# Stepwise replacements in a minibinder against a CdiI immunity protein

The target was a CdiI immunity protein domain-containing protein from Sphingomonadales.

Target sequence: MGMSRKLRKEAEDRWPNLKNFLECYLHQDWPVDDGTLENAVDRAVVETPLSALKSVASEWWQWNSSAGSAPDPRRQINDGLGVNVHFQTPFDARQFMNLVYDKLIVAIRKDEKGWKP

Starting binder: DNRIFQFHLPSFLRMRGARADIIATHPALRAAFLAVKAEFEEYGRRYGGSQVDKAALSALIHSFKELRSALHEELMRRRGERARRQ

Predicted starting complex, target first:
Amino acid sequence: MGMSRKLRKEAEDRWPNLKNFLECYLHQDWPVDDGTLENAVDRAVVETPLSALKSVASEWWQWNSSAGSAPDPRRQINDGLGVNVHFQTPFDARQFMNLVYDKLIVAIRKDEKGWKP
Amino acid sequence: DNRIFQFHLPSFLRMRGARADIIATHPALRAAFLAVKAEFEEYGRRYGGSQVDKAALSALIHSFKELRSALHEELMRRRGERARRQ
């Protein structure tokens, strides 16, 4: 089994909500459909029910503490989580994941102040 | 799991809207779209309760991704043709 398939399988097993949240909106057509990365993530958050957003945020933390802690997380994000975004540097990839977390936490805490994953 | 299905159903419906012109004008891709649509409808009807069929859900998601890729390729082909006419 190739590395990309192993990463995809791992993400499906360990972080299914995070993976599916991201891949359903950061698919290969997001530039045509949403224009900007921020718009695509905003739509994902707006269209996702609160209980699912909590699951995504909890899995974000689990991912960030494990696979996401690698020096270069780009393959974990692109191949594992199904994110169709070109990251020029590992730093850009981390900034993207931090943007995702910030939008999740803001949305959740709007309805449940102080919520933590 | 029903939550995973709930992520993909809105994404599928948005793709239907975004690619309506291709679906309307390309018979083979329209047929593929209708097949995946039927899979979404059957899965939703059968598993609206608490029971999850992971194999069926995985197969549905795979079919959806193949369709998205095929529609993407046709979109790029049409845009390439338009650019060349300039």
């Amino acid at each position: 089994m190739g590395m990309s398939r192993k990463l995809r399988k791992e993400a499906e097993d360990r972080w299914p909500n995070l993976k599916n949240f991201l891949e359903c909106y950061l698919h290969q057509d997001w530039p045509v459909d949403d224009g900007t990365l921020e718009n695509a993530v905003d739509r994902a958050v707006v269209e996702t029910p609160l209980s699912a957003l909590k699951s995504v945020a909890s899995e974000w933390w689990q991912w960030n503490s494990s696979a996401g802690s690698a020096p270069d997380p780009r393959r974990q994000i692109n191949d594992g989580l199904g994110v169709n975004v070109h990251f020029q540097t590992p730093f850009d990839a981390r900034q993207f994941m931090n943007l995702v977390y910030d939008k999740l936490i803001v949305a959740i805490r709007k309805d449940e102040k102080g919520w933590k994953p | 799991d029903n939550r995973i299905f709930q992520f993909h159903l809105p994404s599928f419906l948005r793709m239907r809207g975004a690619r309506a012109d291709i679906i309307a004008t390309h018979p083979a891709l329209r047929a593929a779209f209708l097949a995946v649509k039927a899979e979404f409808e059957e899965y939703g009807r059968r598993y609206g309760g608490s029971q999850v069929d992971k194999a069926a859900l995985s197969a549905l998601i795979h079919s959806f991704k193949e369709l998205r890729s095929a529609l993407h390729e046709e979109l790029m082909r049409r845009r390439g043709e338009r650019a060349r006419r300039q």

All structures and changes in binding were predicted by computation, and none was confirmed experimentally.

## Step 1: A18E/R19E

In the binder's first helix, A18 grazed target D33, and R19 formed salt bridges with target D29 and D33. Note: A18E/R19E was expected to weaken the complex greatly. No reliable pose emerged, probably because both glutamates faced an acidic patch.

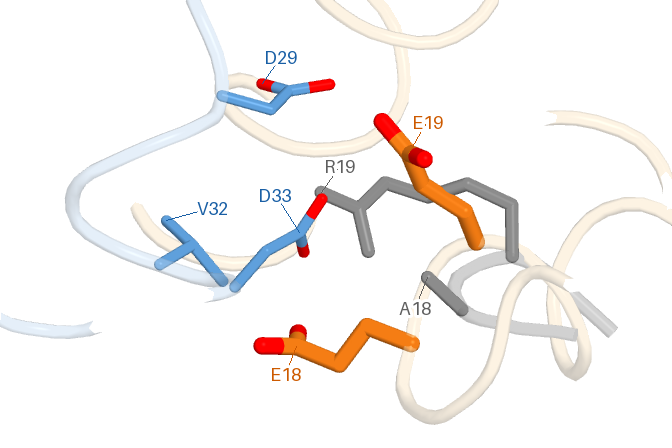
A18E/R19E overlaid on the earlier pose, with old side chains gray, new ones orange, and target D29, V32 and D33 blue. These views use one predicted model apiece and draw its polar contacts as dashes; the text follows the consensus of the predictions, so the two can differ.

## Step 2: I4V/R68N

Binder I4 rested on target P16 and N20, while R68, in the third helix, lay against target H27 and hydrogen-bonded to it. The variant was predicted to engage the target far less strongly than the parent sequence. Its placement was uncertain, and either shorter side chain may have fallen out of reach.

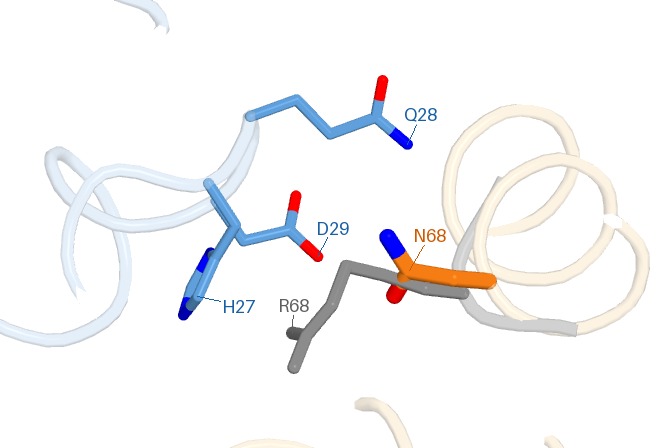
R68N overlaid on the earlier pose, beside target H27, Q28 and D29.

## Step 3: P10K/A18R

In the first helix, P10 brushed target Y25 and E47, and A18 brushed target D33. The binder with P10K/A18R was a stronger predicted hit and became the parent sequence.

K10 hydrogen-bonded to the backbone of target E47. R18 lay against target D33, adding a salt bridge and a backbone hydrogen bond, and binder R14 gained a salt bridge with target D34. Positive charge plausibly suited this acidic surface, and removing proline may have steadied the helix, but the contributions were not separated.

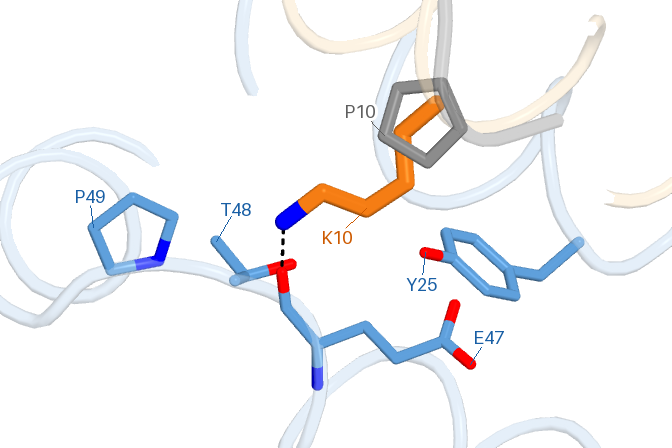
P10K beside target Y25, E47, T48 and P49.

## Step 4: K10E/R68Q

Binder K10 and R68 hydrogen-bonded to the target's E47 backbone and H27, respectively. Note: K10E/R68Q was expected to weaken the complex severely. No dependable pose resulted. Glutamate may have been repelled by target E47, and glutamine lacked arginine's reach.

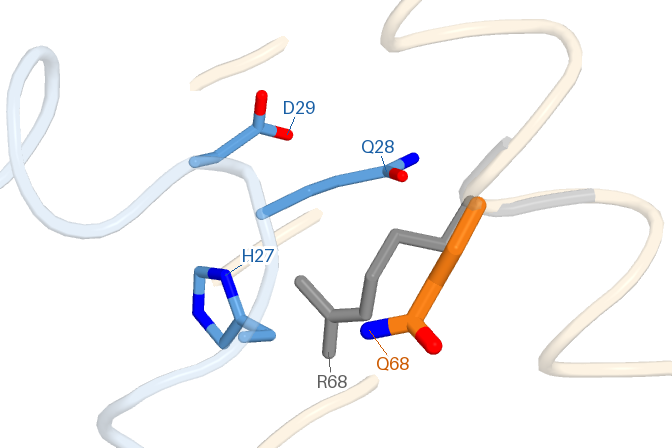
R68Q overlaid on the earlier pose, near target H27, Q28 and D29.

## Step 5: R3K/S11P/R79K

Binder R3 touched target A52 and hydrogen-bonded to S55. Binder S11 sat on target C24, bonding to its backbone, and R79 leaned on target V32. In the model, this variant engaged the target far less strongly than the parent sequence and could not be placed reliably. A helix-distorting proline at the interface was a plausible cause.

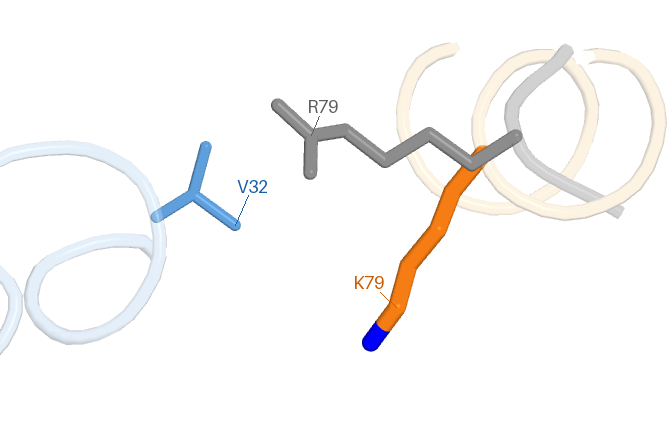
R79K overlaid on the earlier pose, beside target V32.

## Step 6: R3I/F7L/H8Q

Binder R3 contacted target A52 and S55, F7 nestled against target N20, F21 and T48, and H8 met target N20 and C24. The binder with R3I/F7L/H8Q was a much weaker predicted hit.

I3 moved to target P49, and Q8 kept the hydrogen bond to target N20. L7 only skimmed the surface, suggesting that leucine filled the aromatic ring's site poorly.

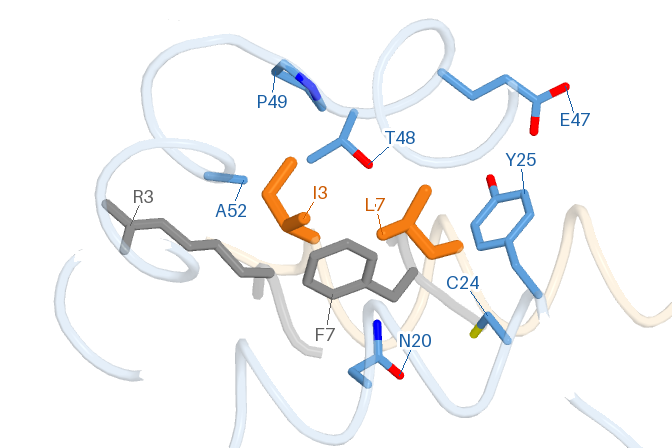
F7L and R3I near target N20, C24, T48, P49 and A52.

## Step 7: I4L/R18Y/R79H

Binder I4 covered target P16, N17 and N20, R18 paired with target D33, and R79 touched target V32. Note: these replacements were expected to weaken the complex sharply. No credible pose was found. Tyrosine could not supply the salt bridge, though the other changes may also have mattered.

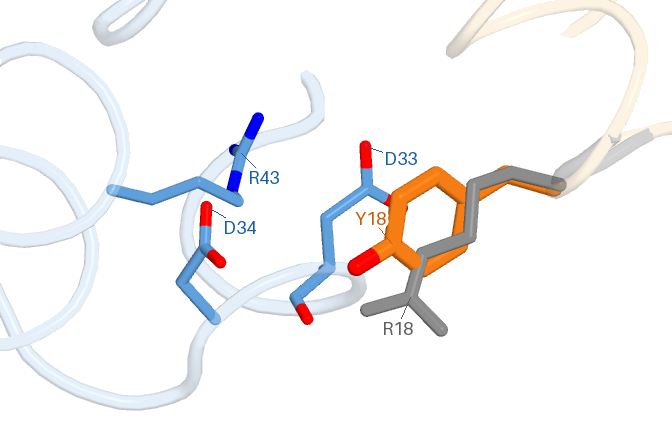
R18Y overlaid on the earlier pose, near target D33, D34 and R43.

## Step 8: F7Y/K65V/R79L

Binder F7 sat against target N20, F21 and T48. In the third helix, K65 formed a salt bridge with target E23, close to target K19, and R79 met target V32. The variant was computed to engage the target far less strongly than the parent sequence. With no trustworthy pose, a crowded tyrosine hydroxyl and the lost charge pair remained possible explanations.

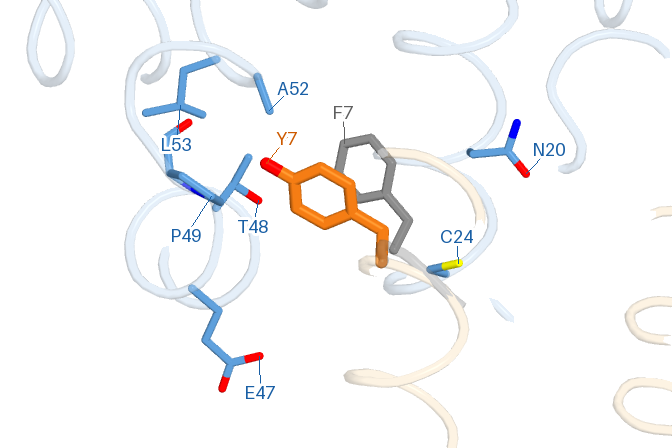
F7Y overlaid on the earlier pose, near target N20, C24, T48 and A52.

## Step 9: I4L/R68K/M76S

Binder I4 lay on target P16, N17 and N20, R68 bonded to target H27, and M76 grazed target V32. The binder with these replacements was a much weaker predicted hit, with an unresolved position. Leucine preserved hydrophobicity and lysine preserved charge, so side-chain shape may have mattered.

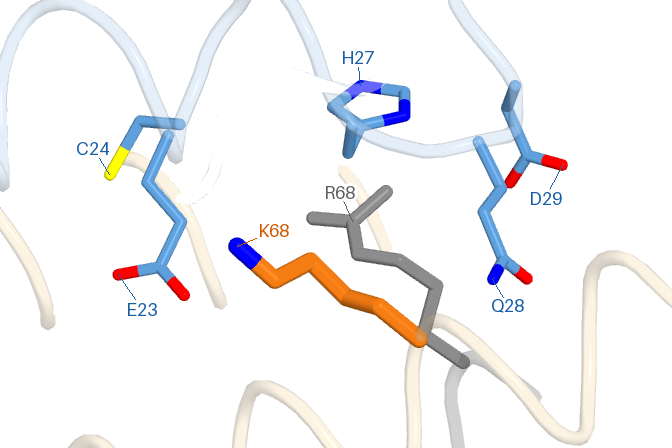
R68K near target E23, H27, Q28 and D29.

## Step 10: H8Y/R18N/H72T

Binder H8 contacted target N20 and C24, R18 paired with target D33, and H72 lay on target Q28 and D29. Note: H8Y/R18N/H72T was expected to weaken the complex considerably.

Y8 hydrogen-bonded to target N20 and E23, but N18 scarcely reached target D33. T72 kept the hydrogen bond to target D29 while losing Q28, and binder S11 lost its bond to target C24. These losses probably outweighed the gain.

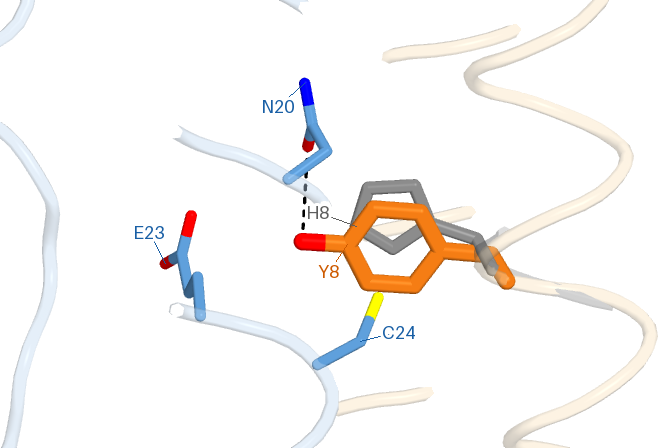
H8Y beside target N20, E23 and C24.

## Step 11: R19K/S69L/R79I

Binder R19 bridged target D29 and D33, S69 brushed target Q28, and R79 touched target V32. The variant was predicted to engage the target far less strongly than the parent sequence, and its pose was unreliable. Lysine may have spanned the aspartates less well than arginine's broad tip.

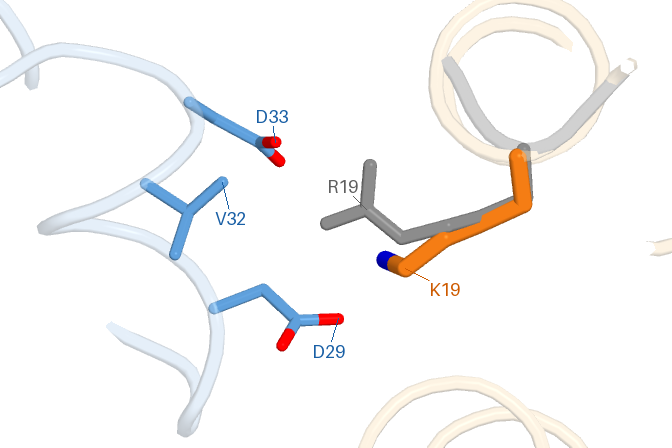
R19K overlaid on the earlier pose, near target D29, V32 and D33.

## Step 12: F7R/R18K/S69D

Binder F7 rested on target N20, F21 and T48, R18 bonded to target D33, and S69 grazed target Q28. The binder with F7R/R18K/S69D was a far weaker predicted hit. No convincing pose emerged, perhaps because arginine brought charge into a site suited to a nonpolar ring.

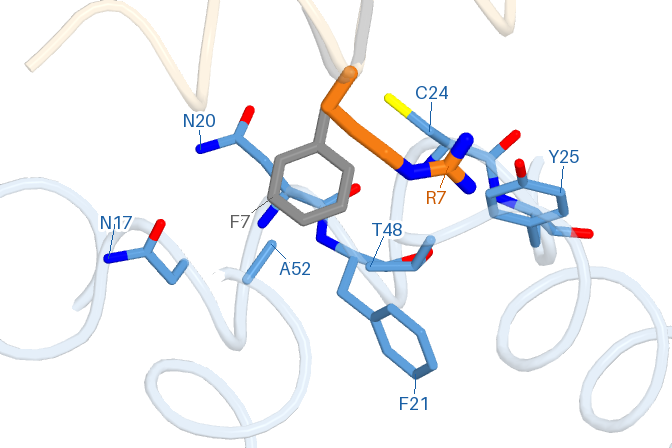
F7R overlaid on the earlier pose, near target N20, F21, C24 and T48.

## Step 13: K10A/G17A/R82E

Binder K10 bonded to the backbone of target E47, while G17 (first helix) and R82 (third helix) had no lasting target contact. Note: K10A/G17A/R82E was expected to strengthen the complex, and it became the parent sequence.

None of the new residues held a contact, so the interface did not explain the gain. Alanine in place of glycine may have stabilized the helix.

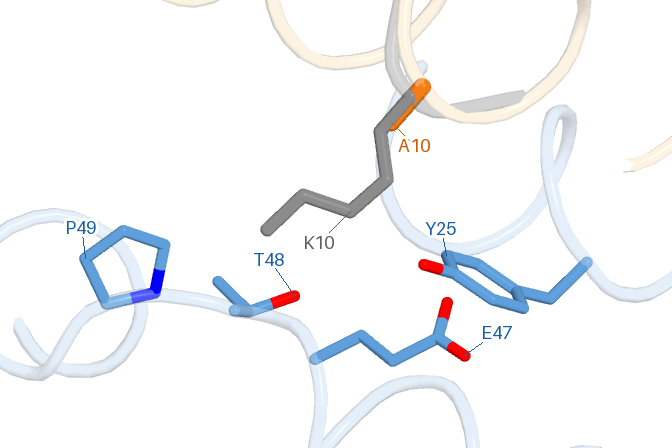
K10A near target Y25, E47, T48 and P49.

## Step 14: H8Q/S11A/R79Q

Binder H8 bonded to target N20 and touched E23 and C24. Binder S11 bonded to the backbone of target C24, and R79 met target V32. The variant was predicted to engage the target about as strongly as the parent sequence, which was retained.

Q8 kept only the hydrogen bond to target N20, A11 still rested on target C24, and Q79 just reached target V32. The lost contacts appeared dispensable, making H8Q an unlikely main cause of the step 6 decline.

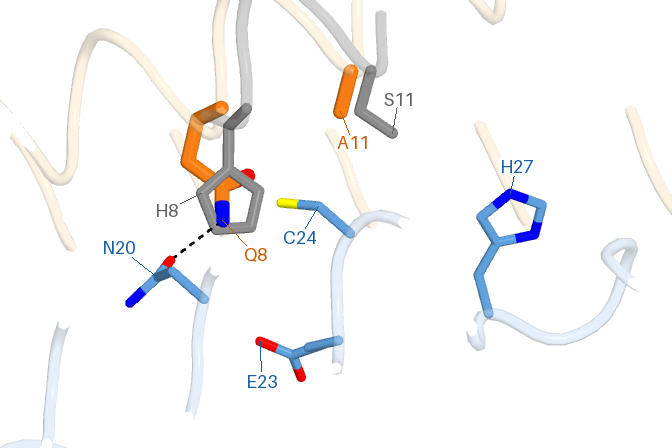
H8Q/S11A beside target N20, E23, C24 and H27.

## Step 15: R3M/A10K/T25G

Binder R3 touched target S51 and A52 and bonded to S55, whereas A10 and T25, also in the first helix, made no persistent contact. The binder with R3M/A10K/T25G was a stronger predicted hit and became the parent sequence.

M3 settled against target N17, A52 and S55, K10 regained the target E47 backbone, and G25 stayed clear. Binder S69 gained a hydrogen bond to target Q28. Methionine's flexible, nonpolar chain may have fitted well, though its effect was not isolated.

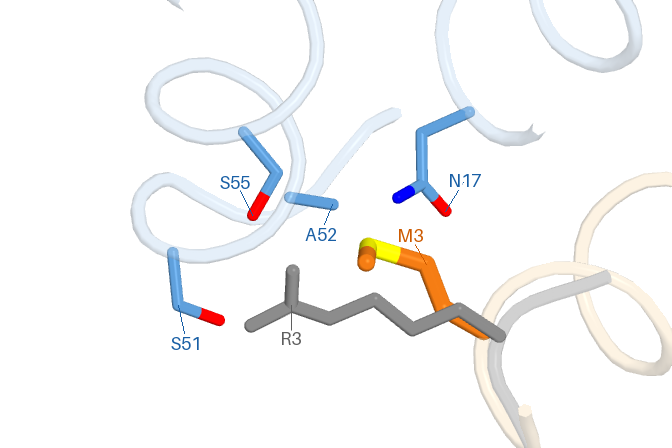
R3M beside target N17, S51, A52 and S55.

## Step 16: F7Q/R14N/R18E

Binder F7 lay on target N20, F21 and T48. Binder R14 rested on target R43 and formed a salt bridge with E47, and R18 bonded to the backbone of target D33. Note: these replacements were expected to weaken the complex greatly.

Q7 bonded to target T48 but lost F21, and N14 held only a hydrogen bond to target E47. E18 paired with target R43 but sat close to the like-charged D33. Lost aromatic packing and poorer charge matching probably both contributed.

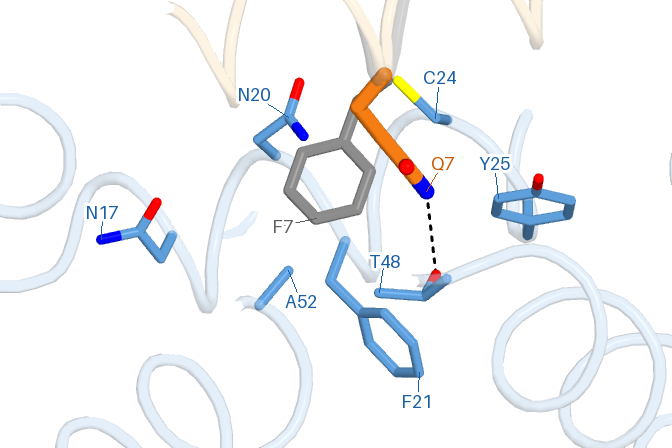
F7Q near target N20, F21, C24 and T48.

## The resulting design

The best design came from step 15 and carried R3M/P10K/G17A/A18R/T25G/R82E. It was predicted to bind far better than the starting binder, with a confidently modelled interface.

Final sequence: DNMIFQFHLKSFLRMRARRADIIAGHPALRAAFLAVKAEFEEYGRRYGGSQVDKAALSALIHSFKELRSALHEELMRRRGEEARRQ

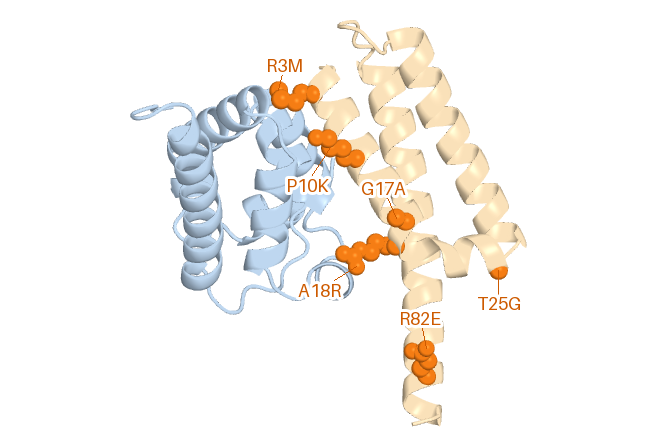
The final complex, with the target pale blue, the binder pale orange and side chains differing from the start as orange spheres.

## What the target wanted

Replacements always came in groups, so single-position preferences remained inferences. In the binder's first helix, the predictions favored nonpolar M3, I4 and especially F7, packed around target P16, N20, F21, T48 and A52. They also favored arginines at binder positions 14, 18 and 19, facing target E47, D33 and D29. Binder position 8 accepted histidine or glutamine, position 11 serine or alanine, and position 10 lysine or alanine.

In the third helix, the favored designs kept K65 against target E23, R68 against H27, S69 and H72 around Q28 and D29, and L75 on V32.

The predictions argued against acidic residues facing the target's carboxylates, proline at binder position 11, and replacing binder I4, F7, R18, R19 or R68, even with similar side chains.